# Side-chain swaps in a minibinder for a DUF6314 protein

The target was a DUF6314 domain-containing protein from the Terrabacteria group.

Target sequence: MLLPTDLLGEWELRRTVDDRLAGQRGTVTGTTTLTSTGPDEVRWDEAGTMHFGGRATPVSRTLFVRRAPDDRWTVHFADGRVFHDWAWGERVDHPCTPDHYAGVLDGDAGHWTVRWEAHGPAKDYVLVSDLRRRSHAAD

Starting binder: DEVEEILKMAIIILLADRMSLISSEGDILETELVLEIDGKLRKFRVEFYRKDGKVKYTIEEIK

Predicted structure:
């Protein structure tokens, strides 16, 4: 099991979206940075470029991962609302009838992924973020 | 149109996980989306809501 504190540092980000309903695909390339902001909080920053339709568009996102008194970690949006539990290797199902969302965080301290799926009457997509620690040995 | 397709993809790439938070009729989630289109930064207000059991959104360019 990896905790947010095991993943501090800078990561090469590649995200893909396969929108199966529309038959379209988009990607993001850039940097993800996890920074300790206190004993119970890790800031999760993403900054990159979206590639879609022959265009390159700057994009960014910030999340926070916070530790509760029971040592459970949860992922929060920047406005404070809870997104999901930090549950390493476990599928988190989020039914929102008629739609269903599922997410998984998995990997190791050098390479990890975040996968989200959405399925419903008017949506069918898979979003995968691939995160590789900056490798000085691979240079 | 092309701008609309770019906005739809950006919503999925950046905001898809927020759409899962709209659980009931009457819930509204508002956010902003900034995109560079044709070398110009353009800002949009996106509102997510649930209607007839489906999550929908509206987009309005601002500023």
């Amino acid at each position: 099991m990896l905790l947010p504190t095991d993943l501090l540092g800078e990561w090469e980000l590649r995200r893909t979206v396969d929108d199966r309903l529309a038959g379209q695909r988009g990607t993001v390339t850039g940097t993800t940075t996890l920074t300790s902001t206190g004993p119970d909080e890790v800031r999760w920053d993403e900054a990159g470029t979206m590639h879609f339709g022959g265009r390159a568009t700057p994009v960014s996102r910030t999340l926070f991962v916070r530790r509760a008194p029971d040592d459970r970690w949860t992922v929060h949006f920047a406005d404070g609302r809870v997104f999901h539990d930090w549950a390493w290797g476990e599928r988190v199902d989020h039914p929102c009838t008629p739609d269903h969302y599922a997410g998984v965080l998995d990997g190791d301290a050098g390479h990890w992924t975040v996968r989200w799926e959405a399925h419903g009457p008017a949506k069918d997509y898979v979003l995968v973020s691939d995160l590789r620690r900056r490798s000085h040995a691979a240079d | 149109d092309e701008v609309e397709e770019i906005l739809k993809m950006a919503i999925i790439i950046l905001l898809a996980d927020r759409m899962s938070l709209i659980s009931s009729e009457g819930d509204i989630l508002e956010t902003e989306l900034v995109l560079e289109i044709d070398g110009k930064l353009r800002k949009f207000r996106v509102e997510f809501y649930r209607k007839d059991g489906k999550v929908k959104y509206t987009i309005e360019e601002i500023k």

All structures and binding changes came from a prediction model's assessment of each variant's interface, not from measurement.

## Alanine 16 to tyrosine and leucine 21 to alanine

Swapping alanine 16 to tyrosine and leucine 21 to alanine, both in the binder's helix, gave a candidate that outperformed the start in silico. The start had no reliable placement, but now Tyr16 hydrogen-bonded to target Trp116 and lay against Tyr125 and Leu127, while Ala21 met target Phe77 and Arg81. Either swap could have been responsible. This became the parent, the design that later candidates built on until one beat it.

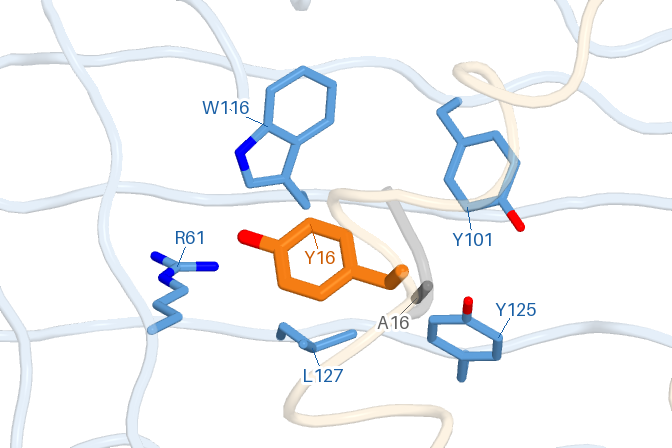
Alanine 16 (gray) to tyrosine (orange), with target Arg61, Tyr101, Trp116, Tyr125 and Leu127 (blue). The close-ups each come from a single predicted structure, whose polar contacts are dashed; a bond that most other predictions lack is treated as absent in the text.

## Tyrosine 16 to arginine

With tyrosine 16 changed to arginine, the candidate scored below the parent. The model could no longer place the binder with confidence, suggesting that a flexible, charged chain was a poor substitute for a ring against target Trp116, Tyr125 and Leu127.

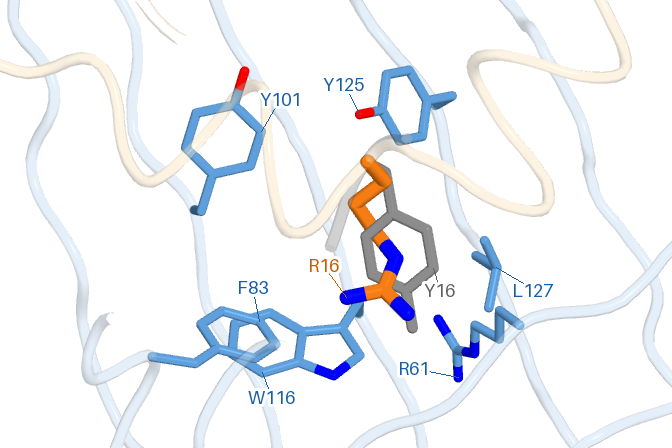
Tyrosine 16 to arginine, near target Trp116, Tyr125 and Leu127.

## Isoleucine 6 to phenylalanine

Changing isoleucine 6 to phenylalanine made binding more likely, by the model, and the swap was kept. Isoleucine had touched target Phe52 and Arg55 from the helix; the ring also reached Met50 and Thr57, probably covering that patch more fully. Binder Ile12 and Ile13 gained contacts too, although Ser20 lost its hold on target His94.

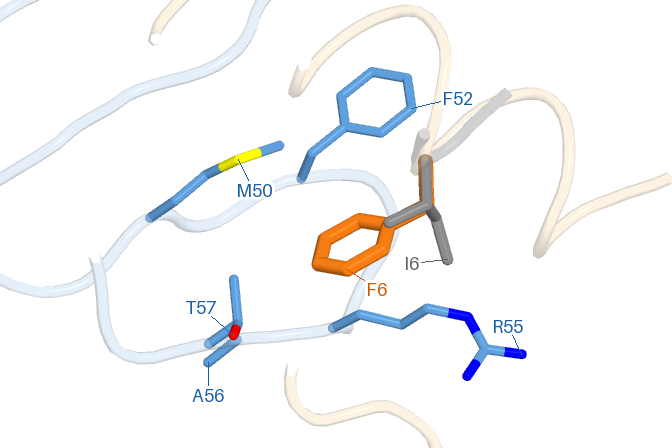
Isoleucine 6 to phenylalanine, with target Met50, Phe52, Arg55 and Thr57.

## Aspartate 17 to glutamate

The swap of aspartate 17 to glutamate scored far below the parent. From the helix, aspartate had formed a salt bridge with target Arg61 beside Phe77 and Phe83. Glutamate kept the charge yet gave no dependable complex, so its extra carbon may have been hard to accommodate.

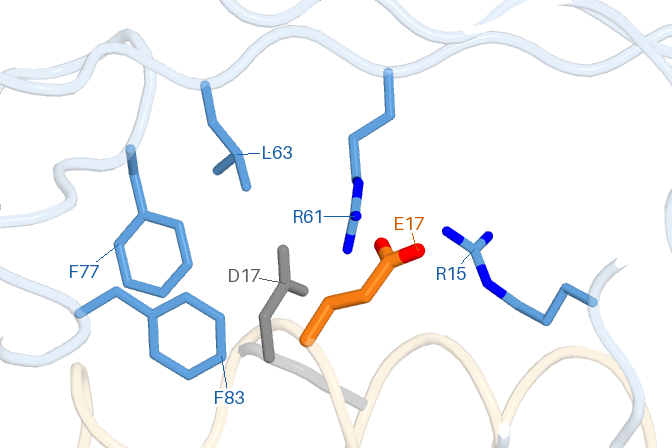
Aspartate 17 to glutamate, overlaid on the parent's pose, with target Arg61, Phe77 and Phe83.

## Valine 3 to alanine

Trimming valine 3 to alanine caused the candidate to underperform badly in silico. Valine, early in the helix, had only grazed target Arg55, yet the binder's placement became uncertain without it. That faint contact did not explain so large a loss.

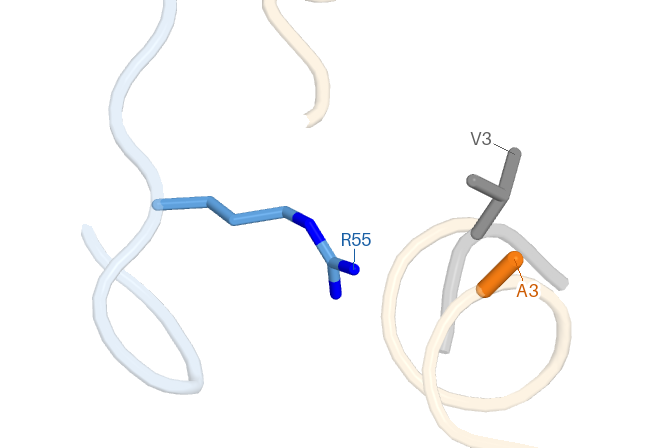
Valine 3 to alanine, beside target Arg55.

## Isoleucine 13 to leucine and tyrosine 16 to threonine

Together, isoleucine 13 to leucine and tyrosine 16 to threonine made binding far less likely, by the model. Ile13 had nestled among target Val17, Val28 and Met50, with a backbone hydrogen bond to Arg15. Tyr16 had covered its aromatic patch and, in this parent, hydrogen-bonded to target Arg61. No convincing arrangement survived, and the two effects could not be separated.

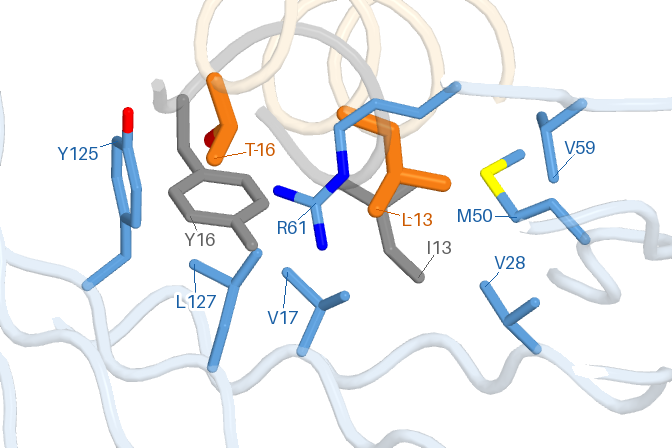
Isoleucine 13 to leucine and tyrosine 16 to threonine, with target Val17, Met50, Arg61 and Tyr125.

## Arginine 50 to lysine

A candidate carrying arginine 50 to lysine, in the binder's second strand, fell far below the parent's score. Arginine had rested on target Cys96 and hydrogen-bonded to the backbone of Thr97. Lysine left the docking unresolved, perhaps because its single amine could not replace arginine's broad, flat group.

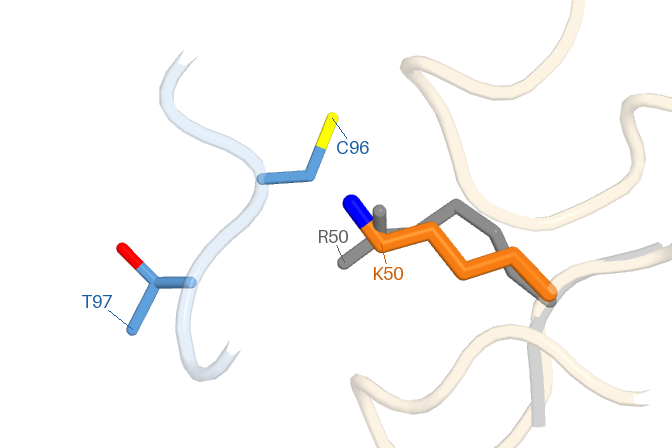
Arginine 50 to lysine, overlaid on the parent's pose, with target Cys96 and Thr97.

## Aspartate 17 to threonine

Aspartate 17 to threonine greatly underperformed the parent in silico, and no trustworthy pose emerged. Neutral threonine could not form the salt bridge to target Arg61, and its branched shape may also have suited the helix poorly.

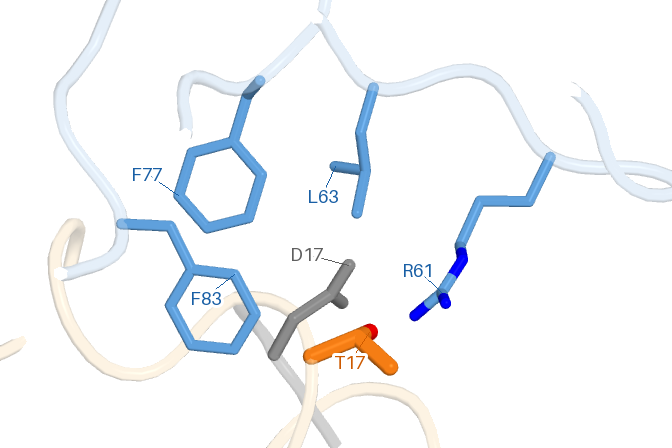
Aspartate 17 to threonine, overlaid on the parent's pose, with target Arg61, Phe77 and Phe83.

## Phenylalanine 6 to isoleucine and aspartate 38 to glycine

Pairing phenylalanine 6 to isoleucine with aspartate 38 to glycine put the score far below the parent's. Position 6 retained only target Arg55, the loop at 38 lost its salt bridge to that same arginine, and binder Met9 left target Met50. The result agreed with phenylalanine's earlier benefit, though the missing charge may also have mattered.

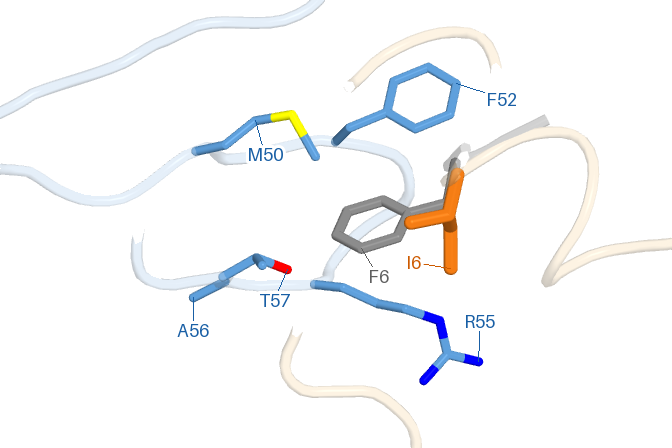
Phenylalanine 6 to isoleucine, with target Met50, Phe52, Arg55 and Thr57.

## Tyrosine 16 to methionine

By the model, changing tyrosine 16 to methionine left the candidate much less likely to bind. Methionine touched target Tyr101, Trp116 and Leu127 but gave up Tyr125 and the hydrogen bond to Arg61. The binder shifted, and its Ile13 parted from target Arg15. Hydrophobicity alone was apparently not enough here.

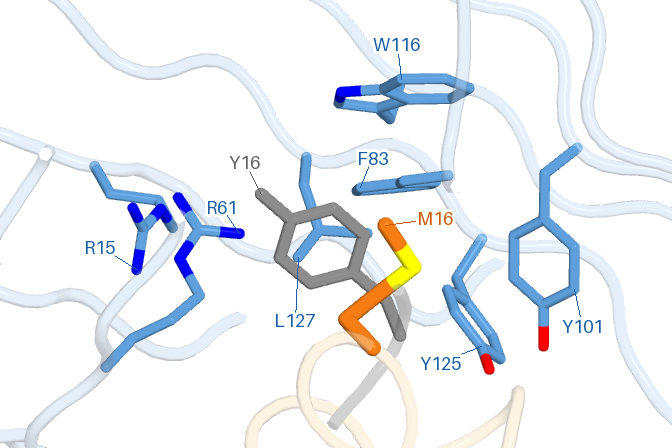
Tyrosine 16 to methionine, with target Arg61, Tyr101, Trp116, Tyr125 and Leu127.

## Isoleucine 12 to glutamine

The helix swap isoleucine 12 to glutamine scored far below the parent. Isoleucine had lain against target Val17 and Tyr125, whereas the glutamine candidate could not be placed reliably. A polar amide was probably ill suited to that largely nonpolar spot.

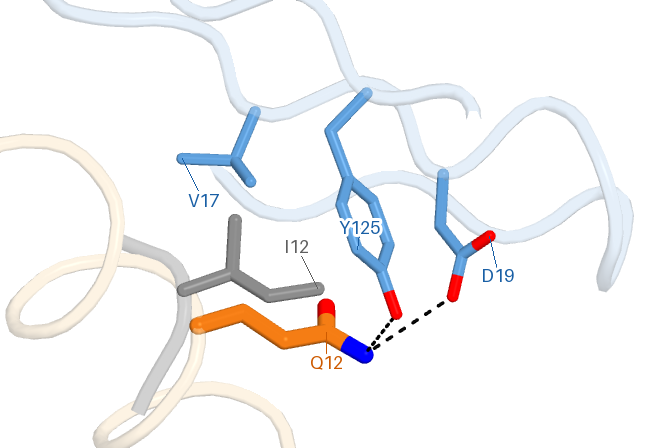
Isoleucine 12 to glutamine, with target Val17, Asp19 and Tyr125.

## Methionine 19 to alanine

Shortening methionine 19 to alanine produced a candidate that far outperformed the parent in silico and replaced it. This helix position traded target Tyr125 for Tyr101. Binder Val55 gained contact with Tyr101 too, plus a backbone hydrogen bond to target Lys123, and binder Leu14 reached target Met50. Removing bulk may have let the surfaces settle closer, outweighing binder Arg50's lost hydrogen bond.

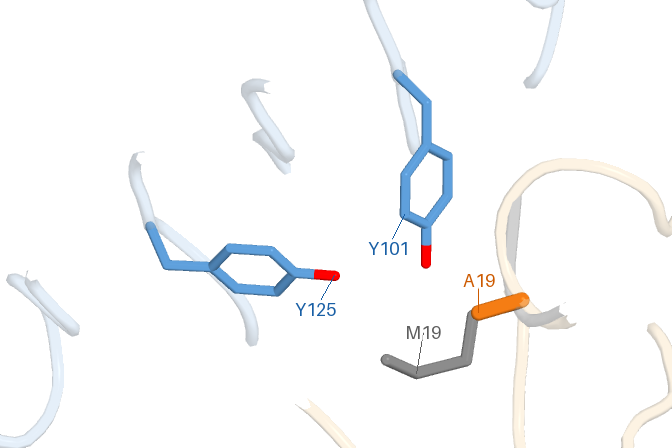
Methionine 19 to alanine, with target Tyr101 and Tyr125.

## Aspartate 17 to glycine

Aspartate 17 to glycine scored below the new parent. The salt bridge to target Arg61 vanished, and contact with Phe77 and Phe83 dwindled. Binder Arg18 formed a new salt bridge with target Asp79, which may have cushioned the loss.

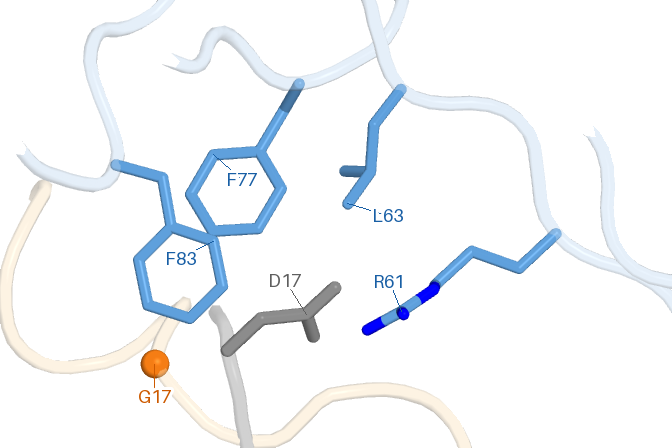
Aspartate 17 to glycine, with target Arg61, Phe77 and Phe83.

## Glutamate 36 to leucine and valine 55 to alanine

The model rated binding less likely after glutamate 36 to leucine and valine 55 to alanine. On the first strand, Leu36 kept the backbone hydrogen bond to target Thr57 and added contact with Pro58. On the third, Ala55 lost target Tyr101 and the backbone bonds to Asp99 and Lys123. Those losses suggested position 55 as the cause, but it was not tested alone.

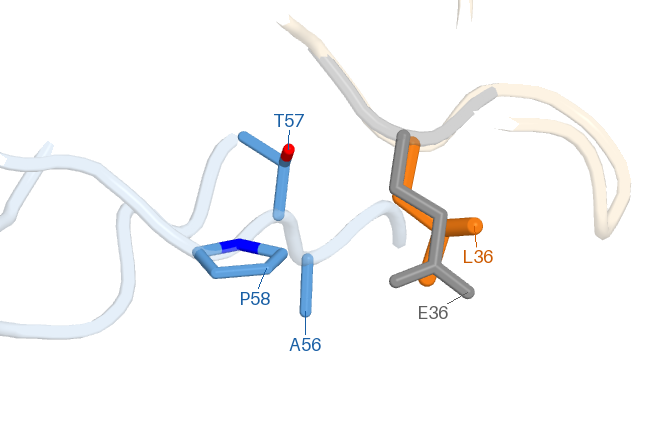
Glutamate 36 to leucine, with target Ala56, Thr57 and Pro58.

## Isoleucine 12 to tyrosine

Enlarging isoleucine 12 to tyrosine sent the score far below the parent's. The ring still touched target Tyr125 but exchanged Val17 for the charged Asp19. As with glutamine, the loss of a compact, nonpolar partner for Val17 was a plausible cause.

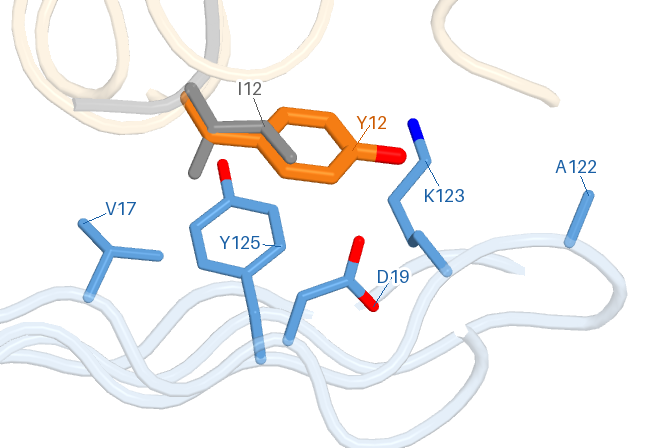
Isoleucine 12 to tyrosine, with target Val17, Asp19 and Tyr125.

## Alanine 21 to tyrosine

With alanine 21 swapped to tyrosine, the candidate underperformed heavily in silico. Tyrosine kept target Phe77 and added Phe83, but binder Leu14 lost target Met50, and binder Val55 lost target Asp99 and Tyr101. The local gain seemed to come at the expense of the wider fit.

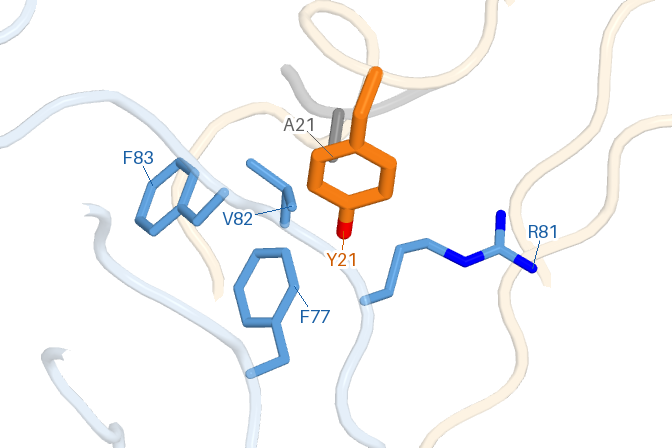
Alanine 21 to tyrosine, with target Phe77, Arg81 and Phe83.

## Arginine 18 to alanine

Cutting arginine 18 to alanine made binding far less likely, by the model. Arginine had leaned from the helix onto target Phe77, while alanine merely brushed Phe77 and Phe83. Binder Leu14 and Val55 again lost contacts, so the long side chain may have steadied the binder's orientation.

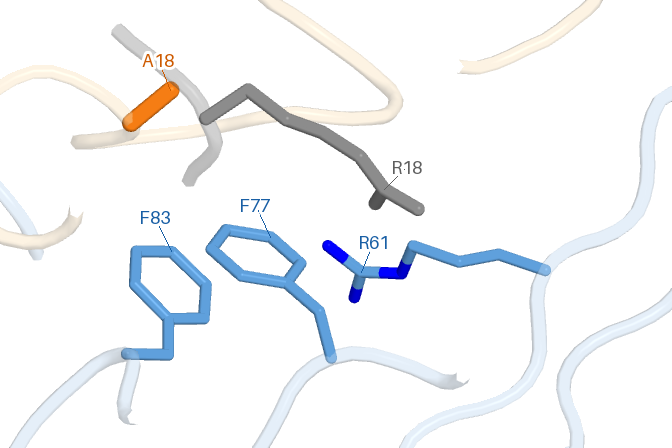
Arginine 18 to alanine, with target Arg61, Phe77 and Phe83.

## Leucine 14 to threonine and valine 55 to alanine

The combination of leucine 14 to threonine and valine 55 to alanine scored far below the parent. In the helix, Thr14 kept target Val59 but lost Met50. Ala55 again lacked its backbone hydrogen bonds, and both it and binder Ala19 lost target Tyr101. Thinner packing at either site could have contributed.

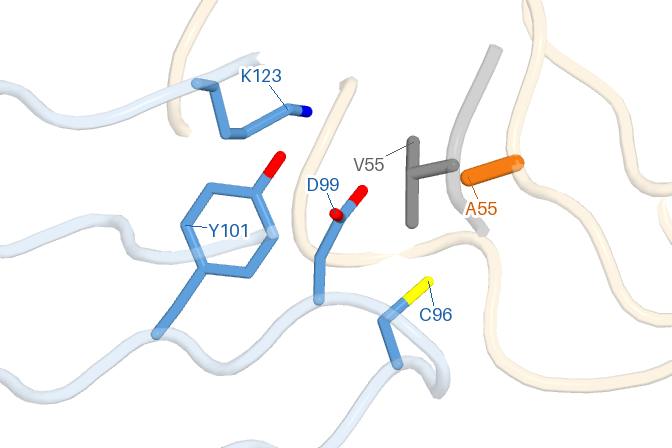
Valine 55 to alanine, with target Cys96, Asp99, Tyr101 and Lys123.

## The resulting design and what the target wants

The best design was the methionine 19 to alanine candidate, which also carried Phe6, Tyr16 and Ala21. It scored far above the start, with a confidently predicted interface.

Final binder: DEVEEFLKMAIIILLYDRASAISSEGDILETELVLEIDGKLRKFRVEFYRKDGKVKYTIEEIK

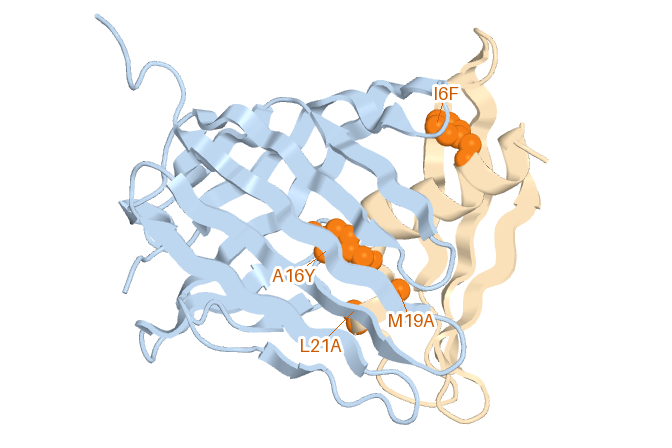
The final complex, with the target pale blue, the binder pale orange and side chains that differ from the start as orange spheres.

The predictions favored a binder helix with two aromatic anchors: Phe6 against target Met50 and Phe52, and Tyr16 against target Trp116, Tyr125 and Leu127, with a hydrogen bond to Arg61. Between them, the binder's nonpolar Met9, Ile12, Ile13 and Leu14 covered the surface around target Val17 and Met50. Binder position 17 did best with aspartate's short, acidic chain facing target Arg61, and positions 19 and 21 with small alanines.

Around this core, the model preferred keeping the binder's Val3, Arg18 and Arg50. Support for its Ile13, Leu14, Asp38 and Val55 was less direct, since they changed only in paired swaps. The predictions argued against polar groups at 12, bulk at 19 or 21, and giving up either anchor ring. They also cautioned against treating like charges as interchangeable, since glutamate at 17 and lysine at 50 each fell far short in silico.